Biochemist: The target is the phage head closure protein from Intestinibacter bartlettii.

Its sequence is: MRIDEIELVKKAYKSDKIGNQIEVLEKTTVFCEVKSISRTEFYQAAQSGMKPGAAFIIYLFEYDNQDTVIYNDVEYKVIKTYKINENDIELTCERVIG

The starting minibinder is: SEEERRSRLAELREALLKAKEDEERIKLMDQIIKTASGSERKIAQRFRGFFRFLIKEGEYDLLEKIIKRFPFLADQIKEQLEKQ

Folding the sequences together gives this model.
């Protein structure tokens, strides 16, 4: 059962009261399963210069091409997505350092 | 406890995604809304993906029922309709 929560974050733009475009963050809280990165996946990511920190499995229809995940107040960047089946998608994420 | 609330919400969300009847979906949404914490805006954002799914499936009669039952969700539903 997916009992962990993450926030999916997507950039959006809205006009303020005087017509300026401002950047806003659209946040959606979703349930997930947190998956550890296997030694094989870590090794392959390192060969490609990536720094994977976690993988999250969420319901497919909750994903809307967000590029950022927040889990336990830690920010991650989505570097790969994989549709597991008709209902599930895996997000492979890299920690945002600093 | 917060863990019990989280576990209950996870169960309700899974049930909502499996439900096929309008009345069951509305009943489950009511239970999610009553169990969730946070502002109405934050609660409405929890349904964003579900509304997008309903729009994709053409479930406009259900969306109308949802707005009538839960008026605070109308803005979120309108936002998802405008993305289509």
């Amino acid at each position: 059962m997916r009992i962990d929560e993450i926030e999916l974050v997507k950039k959006a733009y809205k006009s303020d009261k005087i017509g300026n475009q401002i950047e806003v963050l659209e946040k959606t809280t979703v349930f997930c399963e947190v998956k550890s990165i296997s030694r094989t996946e870590f090794y392959q990511a390192a060969q490609s210069g990536m720094k994977p920190g976690a993988a999250f499995i969420i319901y497919l229809f909750e994903y809307d091409n967000q590029d950022t995940v927040i889990y336990n107040d830690v920010e991650y960047k989505v570097i790969k997505t994989y549709k597991i089946n008709e209902n599930d998608i895996e997000l492979t994420c890299e920690r945002v350092i600093g | 406890s917060e863990e019990e609330r989280r576990s209950r919400l996870a169960e309700l969300r899974e049930a909502l995604l499996k439900a096929k009847e309008d009345e069951e979906r509305i009943k489950l949404m009511d239970q999610i809304i009553k169990t969730a914490s946070g502002s109405e805006r934050k609660i409405a954002q929890r349904f964003r993906g579900f509304f997008r799914f309903l729009i994709k499936e053409g479930e406009y009669d259900l969306l109308e029922k949802i707005i009538k039952r839960f008026p605070f969700l109308a803005d979120q539903i309108k936002e998802q309709l405008e993305k289509q």

Structural biologist: Every structure and binding change here is a computational prediction, not an observation.

Biochemist: What does R46K/R52Q do? On binder helix 3, R46 forms a salt bridge with target E5 and touches T29, while R52 pairs with target D64 and hydrogen-bonds to the F61 backbone.

Structural biologist: The variant ranks lower, with no reliable placement on the target. Lysine keeps the charge but is shorter, and glutamine is neutral, so either ion pair could suffer.

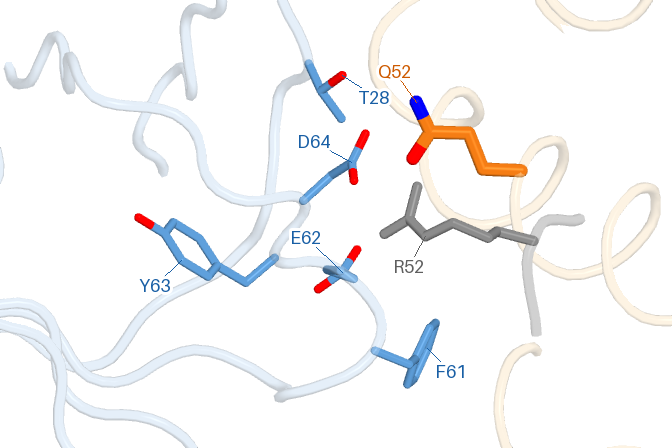
R52Q near target F61 and D64, with old side chains in gray, new ones in orange and target residues in blue. In every panel, a dashed line is a polar contact in that particular model; the discussion ignores those that don't recur across predictions.

Biochemist: And E11Q/R52V? E11, on binder helix 1, rests against target M1.

Structural biologist: Predicted binding is weaker, and the pose is uncertain. Valine offers neither arginine's charge nor its side-chain hydrogen bonds, a plausible cost, though E11Q may contribute.

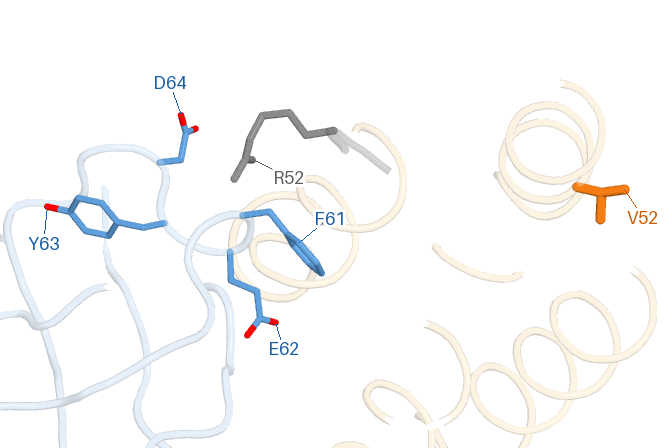
R52V near target F61 and D64, with the variant overlaid on the earlier pose.

Biochemist: Next is L17F/R48V/F50Y/R52Q. Binder L17 lies against target Y59 and F61, R48 pairs with target E26, and F50 grazes target F61.

Structural biologist: It ranks lower and has no dependable pose. Removing arginines that face acidic residues may hurt, but so might the added bulk near F61.

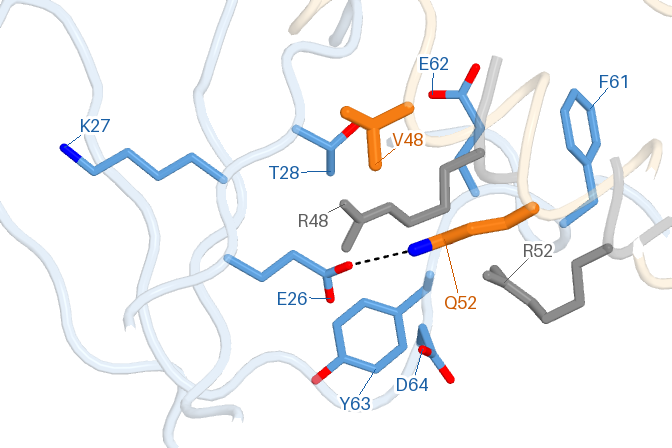
R48V and R52Q near target E26, F61 and D64.

Biochemist: What about S7V/E14A on helix 1? Both old residues brush target M1, and E14 also brushes target Y59.

Structural biologist: This variant is predicted to bind more tightly and becomes the current lead. V7 has no consistent partner and A14 only skims Y59, so contacts explain little. Perhaps removing polar groups suits this hydrophobic patch.

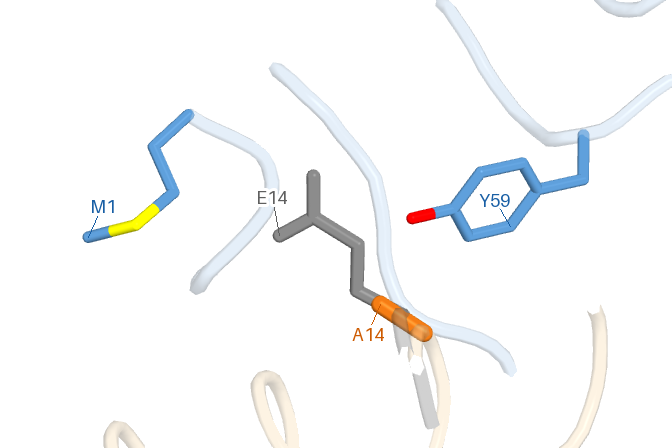
E14A beside target M1 and Y59.

Biochemist: Then E11F/R13Y/L17V/E79Y? Binder E11 now lacks a regular partner, R13 touches target F31 and pairs with E62, L17 meets target Y59 and F61, and E79, on helix 5, sits near the like-charged target E26.

Structural biologist: It ranks higher and takes over as the current lead. F11 contacts target M1, while Y13 nestles against target F31, Y59 and F61 and hydrogen-bonds to E62. V17 keeps leucine's partners, Y79 hydrogen-bonds to target E26, and binder R48 trades the target K27 backbone for E62. Aromatic packing and relief of repulsion probably help, but neither is isolated.

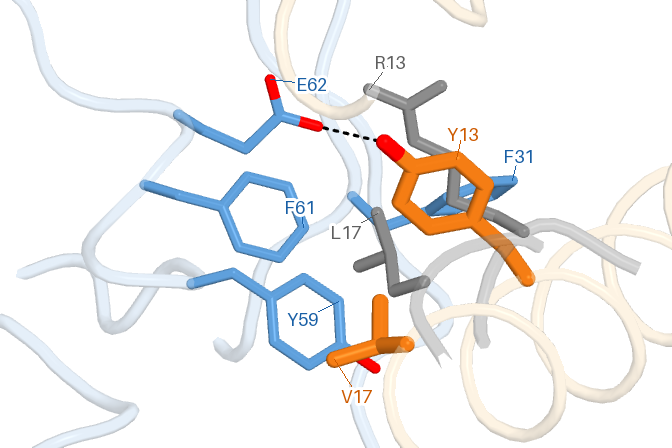
R13Y and L17V among target F31, Y59, F61 and E62.

Biochemist: How does Q45L/R46V/F50L/R52E fare? Binder Q45 touches target T28 and T29, hydrogen-bonding to the latter's backbone. R46 and R52 hold their salt bridges, and F50 skims target F61.

Structural biologist: It ranks far lower, without a trustworthy pose. Neither salt bridge can survive, and E52 would bring a negative charge toward target D64, which likely repels it.

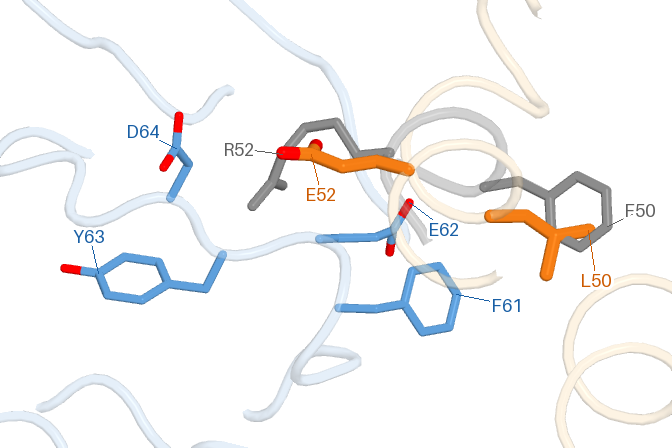
R52E and F50L near target F61, E62 and D64.

Biochemist: And R6H/Y13G? On helix 1, R6 hydrogen-bonds to the target I3 backbone and leans on E5, while Y13 sits among the target's aromatic rings.

Structural biologist: Binding is predicted to be much weaker, and the placement is unresolved. Histidine may fall short of I3, while glycine removes the ring and tends to loosen helices.

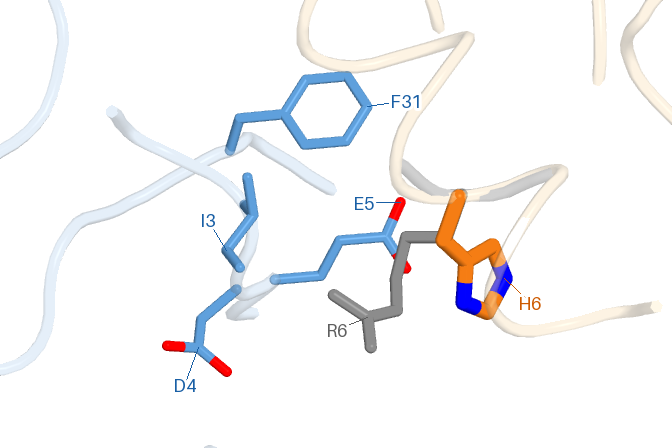
R6H near target I3 and E5, superimposed on the earlier pose.

Biochemist: What of R6E/G49A? Binder G49, on helix 3, lightly contacts target F61 and E62.

Structural biologist: This ranks far lower, with no convincing pose. Glutamate cannot donate arginine's hydrogen bond and would approach acidic target E5. Alanine might also crowd the space glycine leaves.

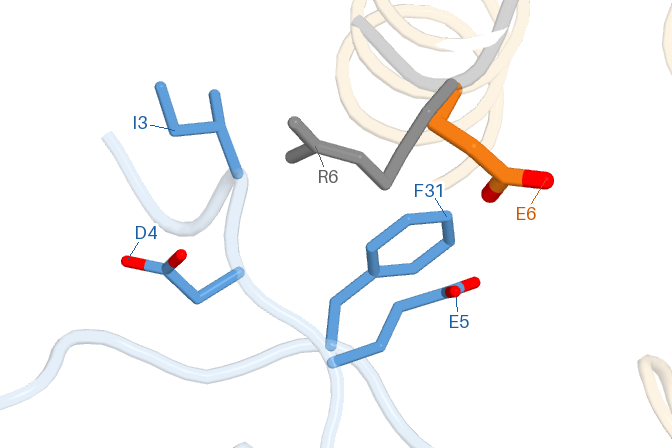
R6E near target I3, D4 and E5, overlaid on the earlier pose.

Biochemist: And F53R alone? That helix 3 ring rests on target F61.

Structural biologist: It is predicted to bind more tightly, making it the current lead. R53 still contacts F61, although binder R48 loses its bonds to target T28 and E62. Arginine can lie along an aromatic ring and may suit the acidic surroundings, but no new salt bridge appears.

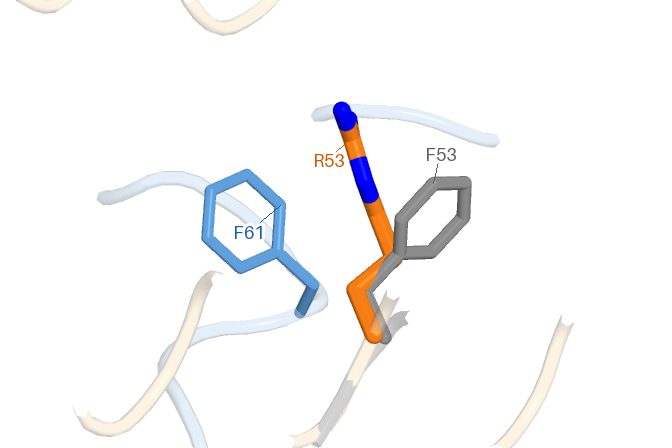
F53R beside target F61.

Biochemist: Next comes A10I/Y79E. Binder A10 fits against target I3 and F31, and Y79 hydrogen-bonds to target E26.

Structural biologist: The variant ranks far lower and cannot be placed with confidence. Branched isoleucine may overfill a tight spot, while E79 could restore the repulsion with E26.

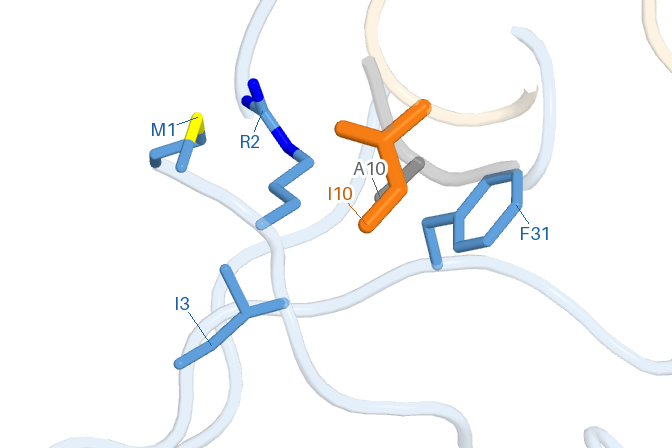
A10I near target I3 and F31.

Biochemist: What about A10W/R46Y, changing that same alanine and the arginine paired with target E5?

Structural biologist: It is predicted to bind much more weakly. W10 spreads across target I3, F31, C32, I57, I58 and Y59, hydrogen-bonding to Y59, and Y46 touches target F31 and hydrogen-bonds to E5. Yet the salt bridge is gone, and binder R6 loses the I3 backbone. The extra contacts apparently cannot compensate.

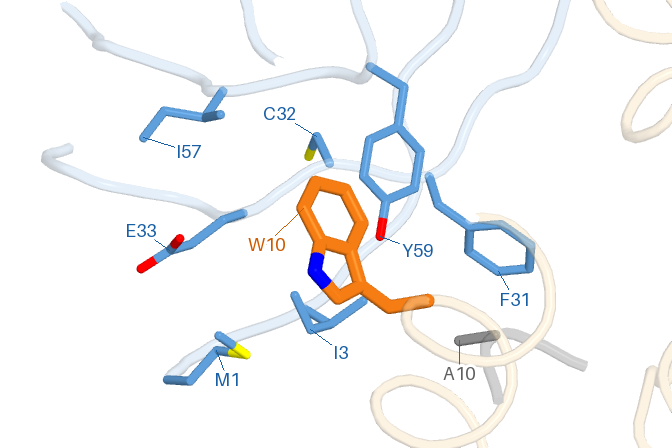
A10W among target I3, F31, C32, I57 and Y59.

Biochemist: And R6K/Q45T/R46F/R52S? Binder R6 bonds to the target I3 backbone, Q45 grazes target K27 and T28, R46 pairs with target E5, and R52 engages target D64 and, now, the Y63 backbone.

Structural biologist: It ranks lower. K6 only touches E5, F46 meets target F31, and T45 and S52 have no lasting partners. Binder A14 gains target M1 and R48 regains E62, but the lost arginine interactions probably matter more.

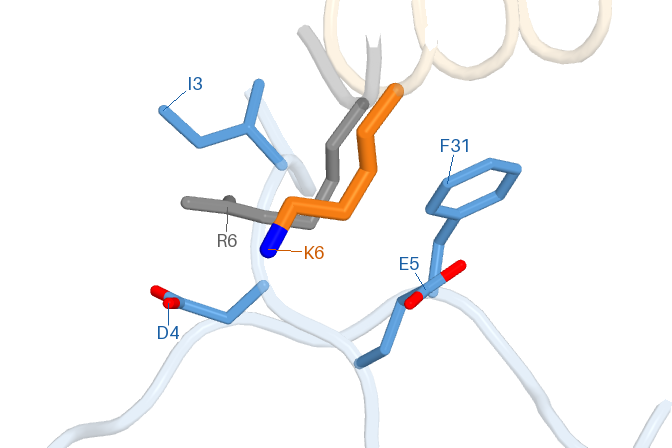
R6K near target I3 and E5.

Biochemist: How about R6K/F11E/R53F/Y79E? Besides R6, this replaces the binder residues touching target M1, F61 and E26.

Structural biologist: Predicted binding is essentially unchanged, so the current lead stays. K6 forms a salt bridge with target E5, E11 skims M1, F53 keeps F61, and E79 faces E26's like charge. Binder R46 gains target T29, R48 bonds to target K27 and T28, and R52 releases Y63. Gains may offset losses. Tolerance of Y79E here also casts suspicion on A10I earlier.

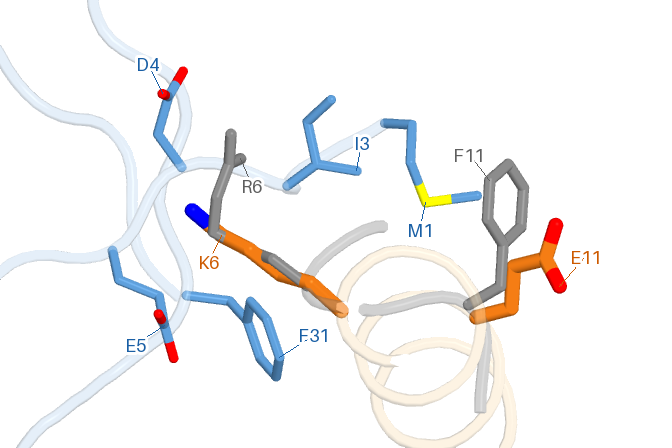
R6K and F11E near target M1, I3 and E5.

Biochemist: And V17L/R52H? Binder V17 touches target Y59 and F61, and R52 still pairs with target D64.

Structural biologist: This ranks far lower, leaving the pose in doubt. Leucine fits position 17 in earlier leads, so I suspect the shorter, mostly neutral histidine.

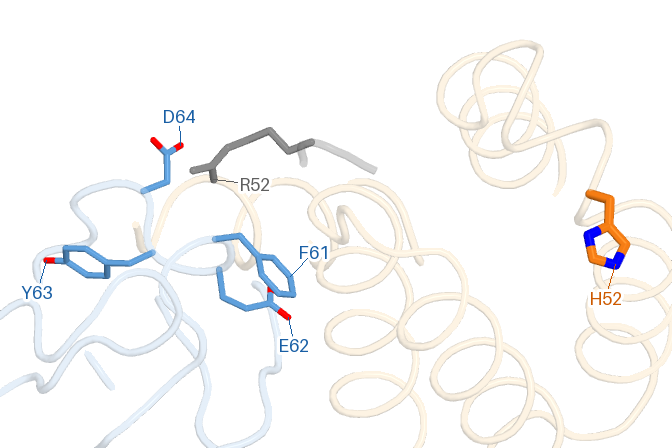
R52H near target Y63 and D64, superimposed on the earlier pose.

Biochemist: What does L9E/K83M do? L9, on helix 1, brushes target F31, and K83, on helix 5, now forms a salt bridge with target D64.

Structural biologist: Much weaker binding is predicted, with no settled pose. Methionine cannot keep that bridge, and glutamate may be unwelcome beside a hydrophobic ring.

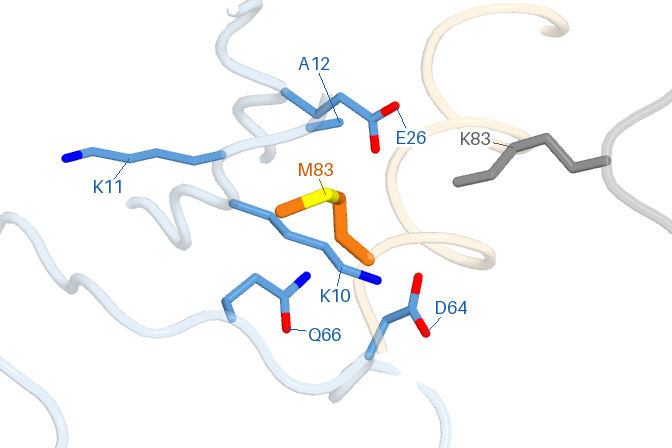
K83M near target E26 and D64, overlaid on the earlier pose.

Biochemist: And Q45R/F50L? These binder residues only graze the target, Q45 at K27 and T28, F50 at F61.

Structural biologist: It ranks far lower and lacks a reliable placement. Such faint contacts do not explain that. R45 might repel target K27, or F50 might support the binder's own fold.

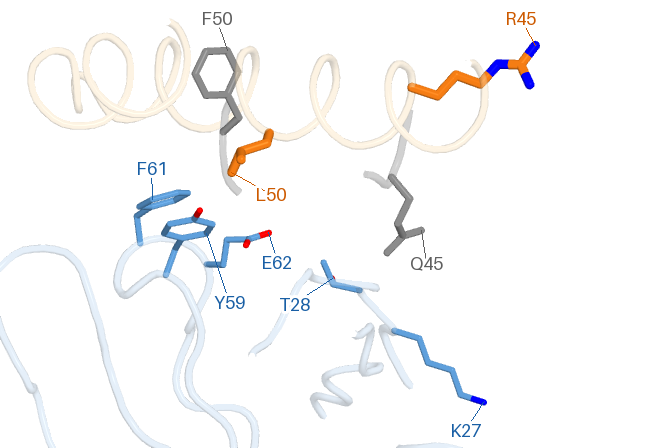
F50L and Q45R near target K27, T28 and F61.

Biochemist: What about F11Y/Y79F, adding a hydroxyl to the ring beside target M1 and removing the one bonded to target E26?

Structural biologist: The variant is predicted to bind much more weakly. The pose shifts, neither ring stays in contact, and binder R52 loses the target Y63 backbone. Since glutamates are tolerated at both positions in another variant, the shift may matter more than any single bond.

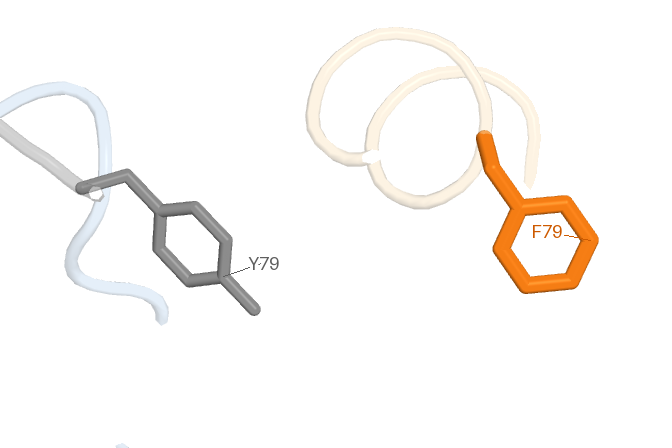
Y79F, with the old binder overlaid on the new pose and no target residue close enough to show.

Biochemist: And S37Q/G38A, in a binder loop with no persistent target contact?

Structural biologist: It ranks higher and becomes the current lead. Neither new residue engages the target, but binder R46 gains target T29 and R48 hydrogen-bonds to target T28 and the K27 backbone, while R52 releases Y63. The effect is presumably indirect, perhaps through a stiffer loop.

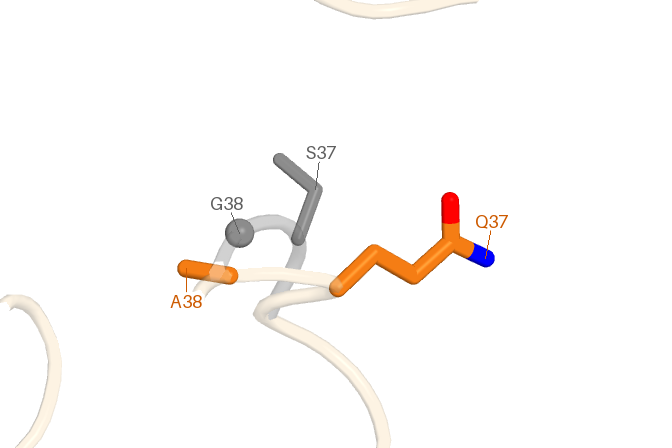
S37Q and G38A, with no target residue close enough to show.

Biochemist: How does F11E/V17A fare? Binder F11 rests on target M1, and V17 on target Y59 and F61.

Structural biologist: It ranks lower. Both new residues keep those partners, but binder R52 loses its bond to the F61 backbone. Alanine may cover the rings less well, though F11E could share the cost.

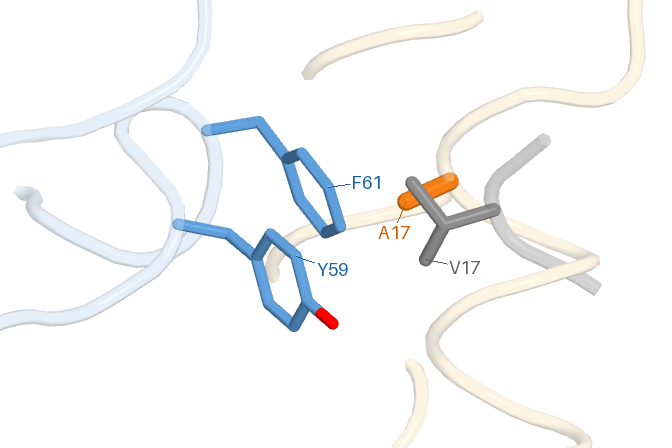
V17A beside target Y59 and F61.

Biochemist: Which design comes out best overall?

Structural biologist: The one carrying S7V/E11F/R13Y/E14A/L17V/S37Q/G38A/F53R/E79Y. It ranks far higher than the start, and its predicted interface is confident.

Its sequence is: SEEERRVRLAFLYAALVKAKEDEERIKLMDQIIKTAQASERKIAQRFRGFFRRLIKEGEYDLLEKIIKRFPFLADQIKYQLEKQ

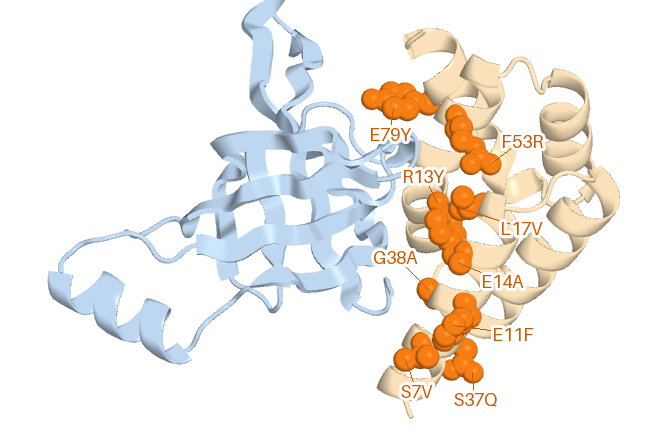
The final complex, with the target pale blue, the binder pale orange and side chains that differ from the start as orange spheres.

Biochemist: So what does this target want from a binder?

Structural biologist: The predictions favor hydrophobic cover for target M1, I3, F31, Y59 and F61. Binder helix 1 supplies it with tyrosine at 13, a small alanine at 10, aliphatic residues at 7, 9 and 17 and, less strictly, phenylalanine at 11.

Around that patch they favor arginines: binder R6 at the target I3 backbone, R46 at E5, R48 along E26 to T28, R52 at D64 and the nearby backbone, and R53 on F61. Every variant replacing R46 or R52 ranks lower, whereas lysine at 6 can be tolerated. Binder Y79 complements target E26 but appears dispensable, and glutamine and alanine are favored at loop positions 37 and 38.

The predictions argue against bulk at 10, glycine at 13, acids at 6, 9 or 52, and replacing F50. Only F53R is tested alone, so the other preferences are inferences from combined substitutions.